A site built from an exposed β-strand edge, hydrophobic side chains and a few charges poses a mixed chemical problem. A binder must cover the nonpolar surface while making up for the water it strips from polar groups. The target here was a dehydratase from Metallibacterium, possibly one domain of the protein, and the binder was a 92-residue minibinder. All structures and binding effects below are model predictions, and experiments might show something different.

Target sequence: MSAQVLRSTLCVAPTHACLAGHFPGRPLVPAVLLLDALAGLLETRGQRMLGLSEAKFLAPLLPGEHAALEIVAIDAAQWRFHIIRADTLIACGRVRVAPA

Starting binder: RIKYEAIIGGILKYIYYEDGSLIAEVDGRRVEARVERIEDPEERSTEYRVYRGDELVLIVVAYEGVQSEQTIVDAIAKQLAARVFGSLSRVQ

Predicted structure:
């Protein structure tokens, strides 16, 4: 049994406006940007993101670091995602979708 | 009583209260949720269980130092609004 896997790279510029409030002096990529990237990748597969059913934020992603965003269909209505930097899992979860 | 209040993307407004109540609004339409926080000192993580009425609709786990609480609540509010009102991916 094989699953459709789609992968993209994510890197947030150190000058991104959202970083100023998260955290002063120690900028980290906020969850909303990670989830926006997920929604964008799903759209390239003709899927509209209806919402998360679960998410884990396990490790920080720093501006300028490259991460892989991977999505795998569970079925027609749900996809699993992972955001990975090298061997470090940054975030993961499950998302509900519908055709765009 | 209010812990966080924000506008996301220029269109989603939310208020998060210290008791876990969350109210989100898009274009005059409201959705309400209750957020239960469960701290796990051994894992150094916090689990956020999001309920609409009696239905558990979203679980978010955040490890210490990875995301601020307000950043997690921002994400919860955005996901809650998306479940009820559709996508919020429009450019501001």
């Amino acid at each position: 049994m094989s699953a459709q896997v789609l992968r993209s790279t994510l890197c947030v510029a150190p000058t991104h406006a959202c970083l100023a409030g998260h955290f002063p002096g120690r900028p980290l990529v906020p969850a909303v940007l990670l989830l926006d990237a997920l929604a964008g990748l799903l759209e390239t597969r003709g899927q509209r993101m209806l919402g998360l059913s679960e998410a884990k934020f396990l490790a920080p992603l720093l501006p300028g670091e490259h991460a892989a965003l991977e999505i795998v269909a569970i079925d027609a209505a749900q996809w699993r995602f992972h955001i990975i930097r090298a061997d470090t899992l940054i975030a993961c979860g499950r998302v509900r979708v519908a055709p765009a | 009583r209010i812990k966080y209040e924000a506008i996301i993307g220029g269109i989603l407004k939310y208020i998060y209260y210290e008791d876990g109540s969350l109210i989100a609004e898009v274009d005059g339409r409201r959705v309400e949720a209750r957020v239960e926080r469960i701290e796990d000192p051994e894992e150094r993580s916090t689990e956020y269980r999001v309920y609409r009425g009696d239905e558990l609709v979203l679980i978010v786990v955040a490890y210490e130092g990875v995301q601020s609480e307000q950043t997690i609540v921002d994400a919860i509010a955005k996901q809650l609004a998306a479940r009820v009102f559709g996508s919020l991916s429009r450019v501001q």

The binder began with its sixth strand paired along target Ser53 to Phe57. The loop after it reached toward target Pro30 and Ala31, and its first helix continued across the site.

## Trial 1: Gln67→Phe

Gln67→Phe, in the binder's loop, greatly reduced predicted binding. The glutamine had hydrogen-bonded to the backbone of target Val29 and Ala31 while resting against target Pro30, Ala31 and Phe57. With phenylalanine, the binder could not be placed reliably. Losing the amide was a likely cause, since a phenyl ring cannot replace those bonds.

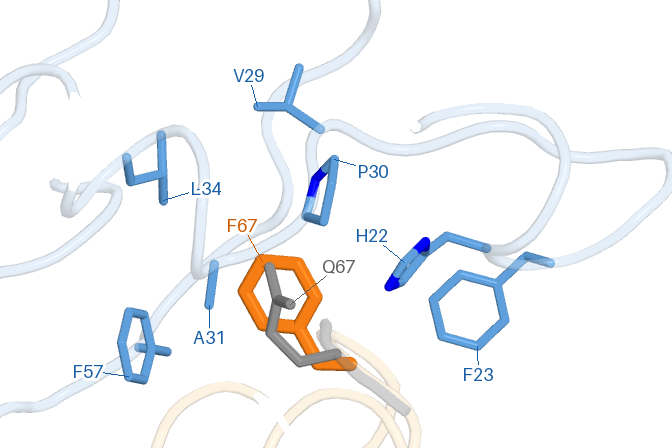
Gln67→Phe, with the old side chain gray, the new one orange, and target residues including Val29, Pro30, Ala31 and Phe57 blue. The close-ups each come from a single predicted structure, whose polar contacts are dashed; a bond that most other predictions lack is treated as absent in the text.

## Trial 2: Val57→Asn

The strand swap Val57→Asn ranked far lower than the start. Binder Val57 had only grazed target Leu52 and Ser53, yet the variant had no dependable binding arrangement. Such light contacts did not explain the loss. Asparagine suits β-strands less well than valine and may have unsettled the binder's own sheet.

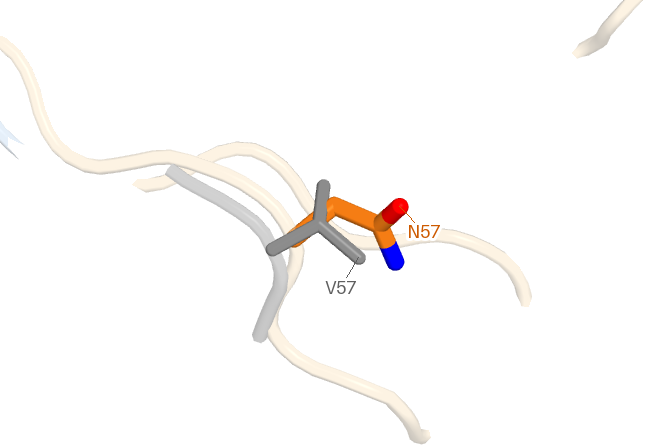
Val57→Asn laid onto the earlier design's pose, with no target residue close enough to draw.

## Trial 3: Leu58→Pro

Leu58→Pro was predicted to destabilize the complex severely. The binder's leucine had lain against target Leu52 and Ser53, whereas the proline variant docked uncertainly. Proline lacks a backbone NH and restricts the chain's shape, so it probably distorted the pairing strand.

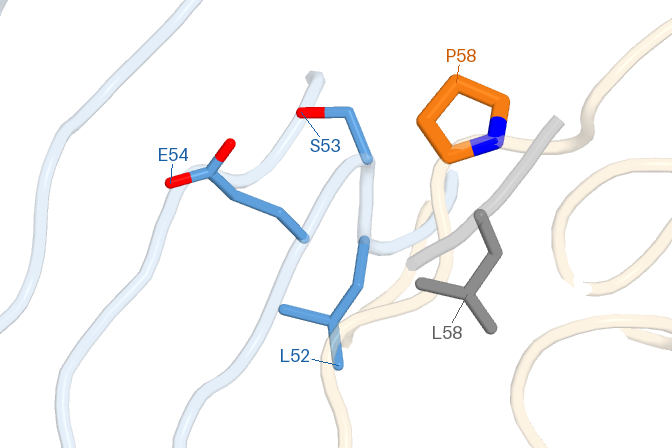
Leu58→Pro laid onto the earlier design's pose, beside target Leu52, Ser53 and Glu54.

## Trial 4: Gln67→Leu

Gln67→Leu gave a much poorer predicted binder. No trustworthy arrangement replaced the one in which glutamine bonded to target Val29 and Ala31. Leucine is close to glutamine in size, which suggested that the missing polar group mattered more than bulk.

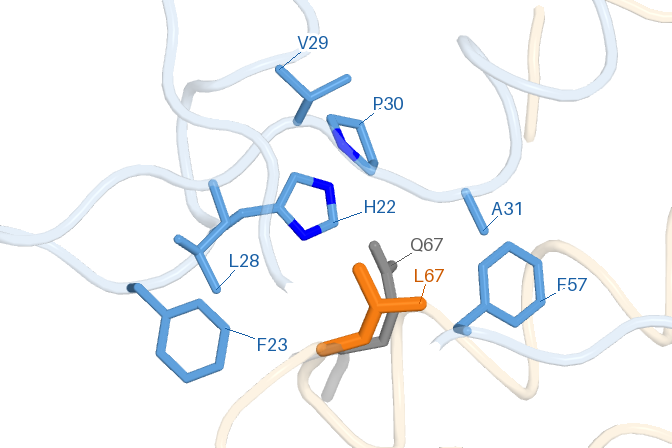
Gln67→Leu among target residues including Val29, Pro30, Ala31 and Phe57.

## Trial 5: Ile59→Lys

Predicted binding improved with Ile59→Lys, and this variant became the best design so far. Both residues made the same backbone hydrogen bonds to target Ser53 and Ala55, so the contacts left the gain unexplained. Lysine may have suited the surroundings of target Glu54 better, although no salt bridge appeared.

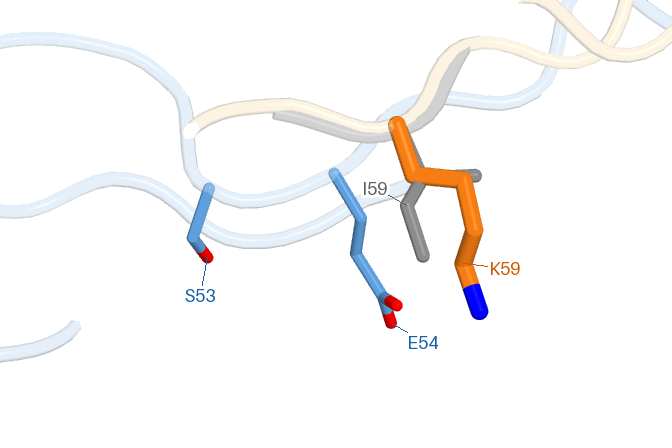
Ile59→Lys next to target Ser53 and Glu54.

## Trial 6: Ala82→Leu

Added to the Lys59 design, the helix swap Ala82→Leu ranked higher and was kept. Alanine had brushed target Leu50, and leucine extended that light contact to target Met49 and Gly51. Binder Arg83 gained a backbone hydrogen bond with target Leu50 and packing against target Arg96, while the backbone of binder Gly86 bonded to target Arg48. The larger side chain may have helped by reseating this end of the helix.

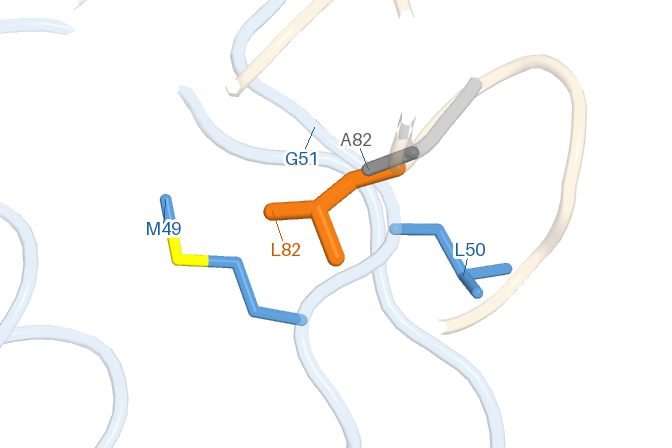
Ala82→Leu beside target Met49, Leu50 and Gly51.

## Trial 7: Gln67→Val

Against the best design so far, now carrying Lys59 and Leu82, Gln67→Val was computed to be highly unfavorable. Valine still touched target Phe57 but made neither bond to target Val29 and Ala31. Binder Thr71 and Ile72 also lost their packing against target His22 and Phe57, respectively, and binder Arg83 lost its bond to target Leu50. The glutamine apparently helped position the helix as well as the loop.

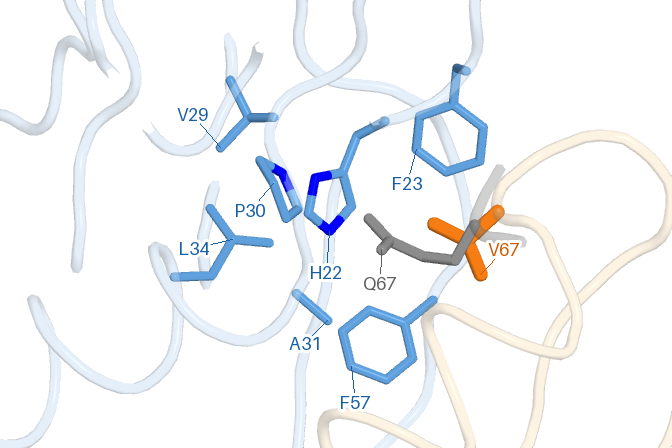
Gln67→Val with nearby target residues including His22, Val29, Ala31 and Phe57.

## Trial 8: Ala75→Ser + Leu82→Met

Together, Ala75→Ser + Leu82→Met sharply reduced predicted binding. Serine, like alanine, only skimmed target Ala31, Val32 and Leu35. Methionine settled more closely against target Met49 and Leu50, but binder Gln79 lost contact with target Leu35. A hydroxyl in nonpolar surroundings or a displaced helix could have been responsible, and neither swap was tested alone.

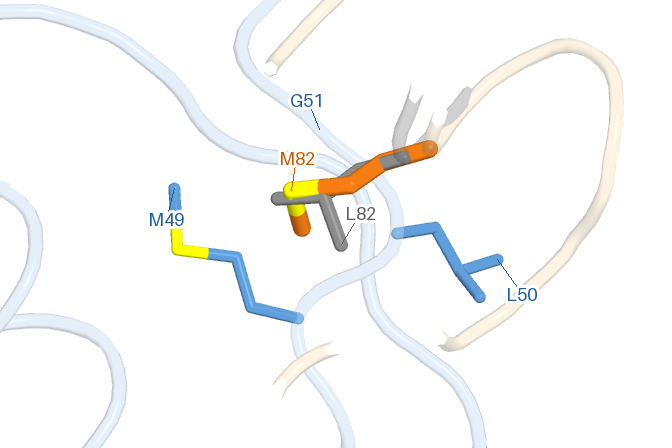
Leu82→Met beside target Met49, Leu50 and Gly51.

## Trial 9: Lys59→Ile + Gln67→Ala

The pair Lys59→Ile + Gln67→Ala ranked far lower. Binder position 59 kept its backbone bonds, but Ala67 made no lasting contact with the target, and binder Thr71 stopped packing against target His22. This fitted the other losses of the Gln67 amide, though undoing the favorable lysine may also have contributed.

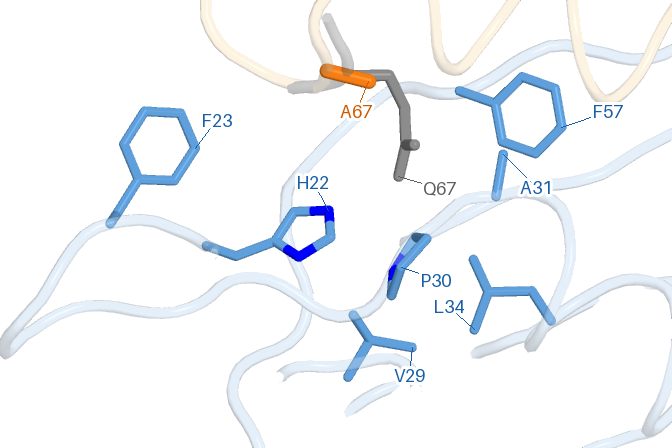
Gln67→Ala near target residues including Val29, Pro30, Ala31 and Phe57.

## Trial 10: Gln79→Trp

In the helix, Gln79→Trp was predicted to destabilize the complex strongly. Glutamine had touched target Leu35 and Leu52 and hydrogen-bonded to the latter's backbone. Tryptophan lay against target Leu35, Ala39 and Met49 without that bond, and the bonds from binder Arg83 and Gly86 disappeared too. The broader hydrophobic surface seemed a poor exchange for a well-placed amide.

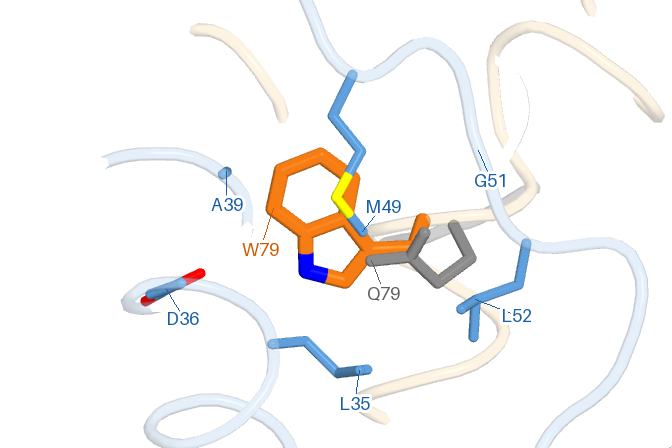
Gln79→Trp among target residues including Leu35, Ala39, Met49 and Leu52.

## Trial 11: Asp74→Glu

Asp74→Glu left predicted binding essentially unchanged and was not kept. The longer side chain rested on target Val32, which aspartate had scarcely reached. With the charge preserved, one extra methylene apparently added little.

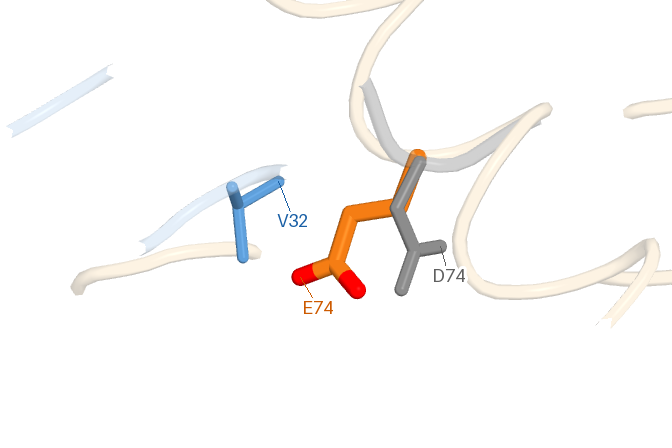
Asp74→Glu beside target Val32.

## Trial 12: Ser68→Ala

The loop variant Ser68→Ala ranked about level with the best design so far and was set aside. Serine had leaned on target Phe23 and bonded through its backbone to target His22, whereas alanine retained only a faint contact with target Phe23. Those interactions therefore seemed to contribute little.

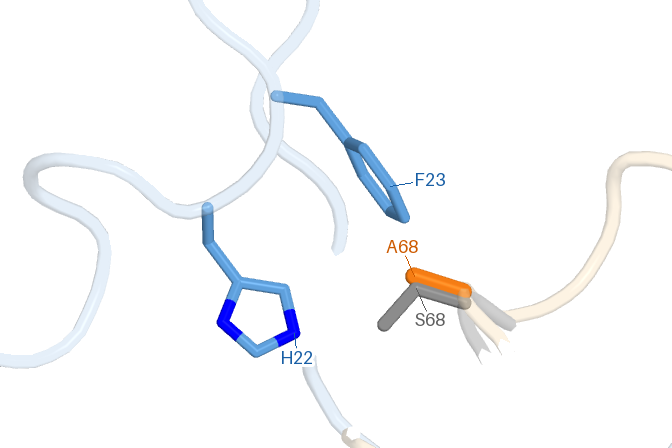
Ser68→Ala next to target His22 and Phe23.

## Trial 13: Leu58→Met + Thr71→Ser

Leu58→Met + Thr71→Ser produced a better predicted binder, and both swaps were carried forward. Methionine kept the packing against target Leu52 but not Ser53. Threonine had bonded to target His22 and touched target His22, Pro30 and Ala31, while serine instead hydrogen-bonded to the target Ala31 backbone.

Binder Ala75, Gln79 and Leu82 gained packing against target Ala31, Gly51 and Leu50, respectively, although the backbone bonds from binder Arg83 and Gly86 were lost. The smaller serine may have let the helix settle closer, but the credit could not be divided between the swaps.

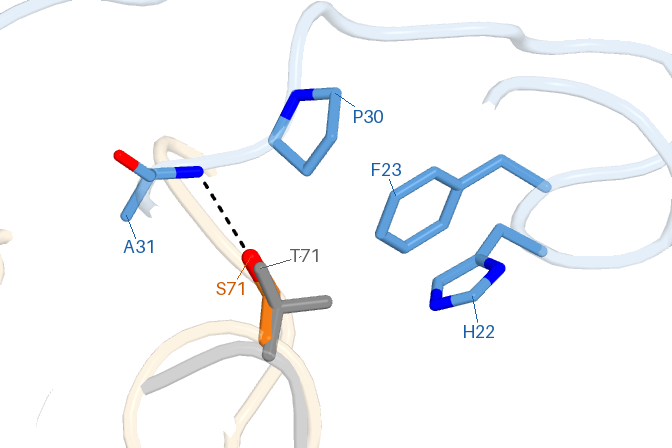
Thr71→Ser with target His22, Phe23, Pro30 and Ala31.

## Trial 14: Ala75→Met

On this new background, Ala75→Met was computed to be roughly neutral, so alanine stayed. It had contacted only target Ala31, while methionine also reached target Val32, Leu35, Leu52 and Phe57. However, binder Gln79 and Leu82 lost their packing against target Gly51 and Leu50. Filling one space may have cost an equally useful fit farther along the helix.

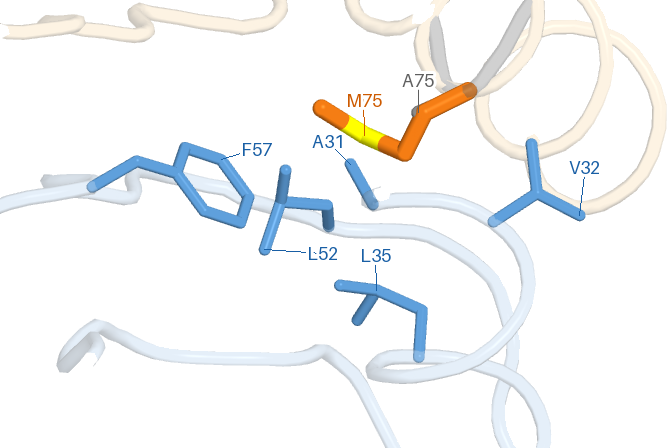
Ala75→Met among target Ala31, Val32, Leu35, Leu52 and Phe57.

## Trial 15: Met58→Arg

Predicted binding was greatly reduced by Met58→Arg. Methionine's packing against target Leu52 gave way to glancing contacts along target Leu50 to Ser53. Binder Ala75 also lost its packing against target Ala31, as did binder Arg83 against target Arg96. A charged group was probably ill suited to a spot that had accommodated leucine and methionine.

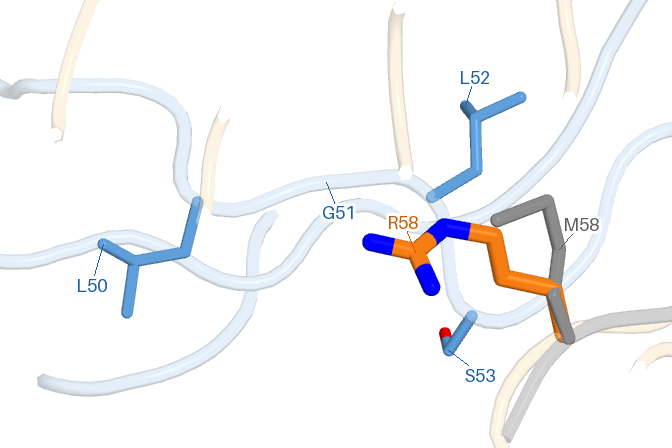
Met58→Arg beside target Leu50, Gly51, Leu52 and Ser53.

## Trial 16: Val61→Arg

With Val61→Arg, the ranking hardly moved, and valine was retained. Arginine gave up the packing against target Lys56 but preserved the backbone hydrogen bonds to target Ala55 and Phe57. This strand position appeared to act mainly through its backbone.

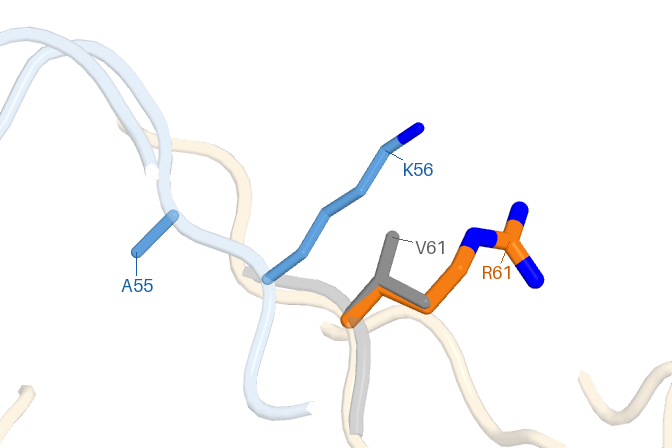
Val61→Arg next to target Ala55 and Lys56.

## Trial 17: Val61→Arg + Ala75→Met

Combining Val61→Arg + Ala75→Met left predicted binding about the same, and neither was adopted. Arginine again kept the strand pairing without packing against target Lys56. Methionine spread from target Ala31 across the neighboring hydrophobic patch, while binder Leu82 lost its packing against target Leu50. Two individually neutral swaps showed no sign of helping each other.

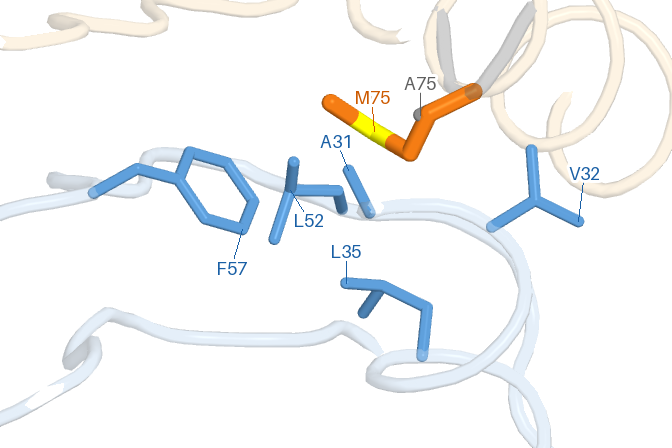
Ala75→Met in the double variant, with target Ala31, Val32, Leu35, Leu52 and Phe57.

## The resulting design

The best design overall came from trial 13 and carried Leu58→Met + Ile59→Lys + Thr71→Ser + Ala82→Leu. It ranked far higher than the start, with a confidently predicted interface.

Final binder: RIKYEAIIGGILKYIYYEDGSLIAEVDGRRVEARVERIEDPEERSTEYRVYRGDELVMKVVAYEGVQSEQSIVDAIAKQLALRVFGSLSRVQ

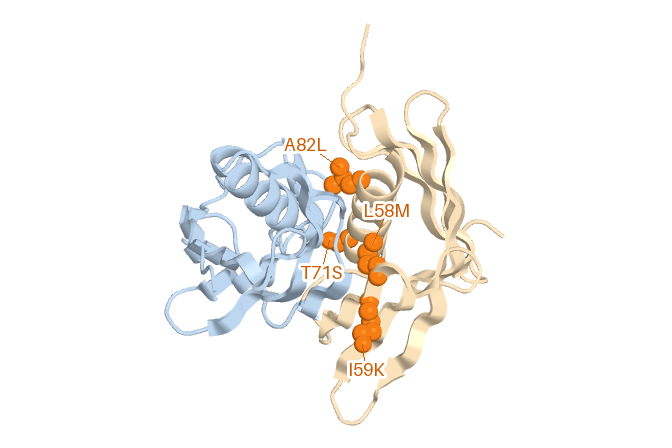
The whole final complex, with the target pale blue, the binder pale orange and the side chains that differ from the start as orange spheres.

The predictions favored an intact binder strand, with positions 59 and 61 pairing through their backbones to target Ser53, Ala55 and Phe57. Along that binder strand, lysine was preferred to isoleucine at 59, position 61 accepted valine or arginine, and position 58 suited a flexible hydrophobic side chain against target Leu52. Binder Val60, Val66 and Ile72 covered target Phe57, and binder Lys78 formed a salt bridge with target Asp36, though none of these was varied.

In the binder's loop and helix, the predictions favored polar side chains that reached the target's backbone, above all Gln67 and Gln79. Leucine was preferred to alanine at 82, alanine sufficed at 75, and Ser71 was favorable in company with Met58. The swaps to avoid were those that removed either glutamine's amide, put asparagine at 57, placed proline or arginine at 58, or paired Ser75 with Met82. Extra packing alone did not reliably improve predicted binding, especially when it displaced contacts elsewhere along the helix.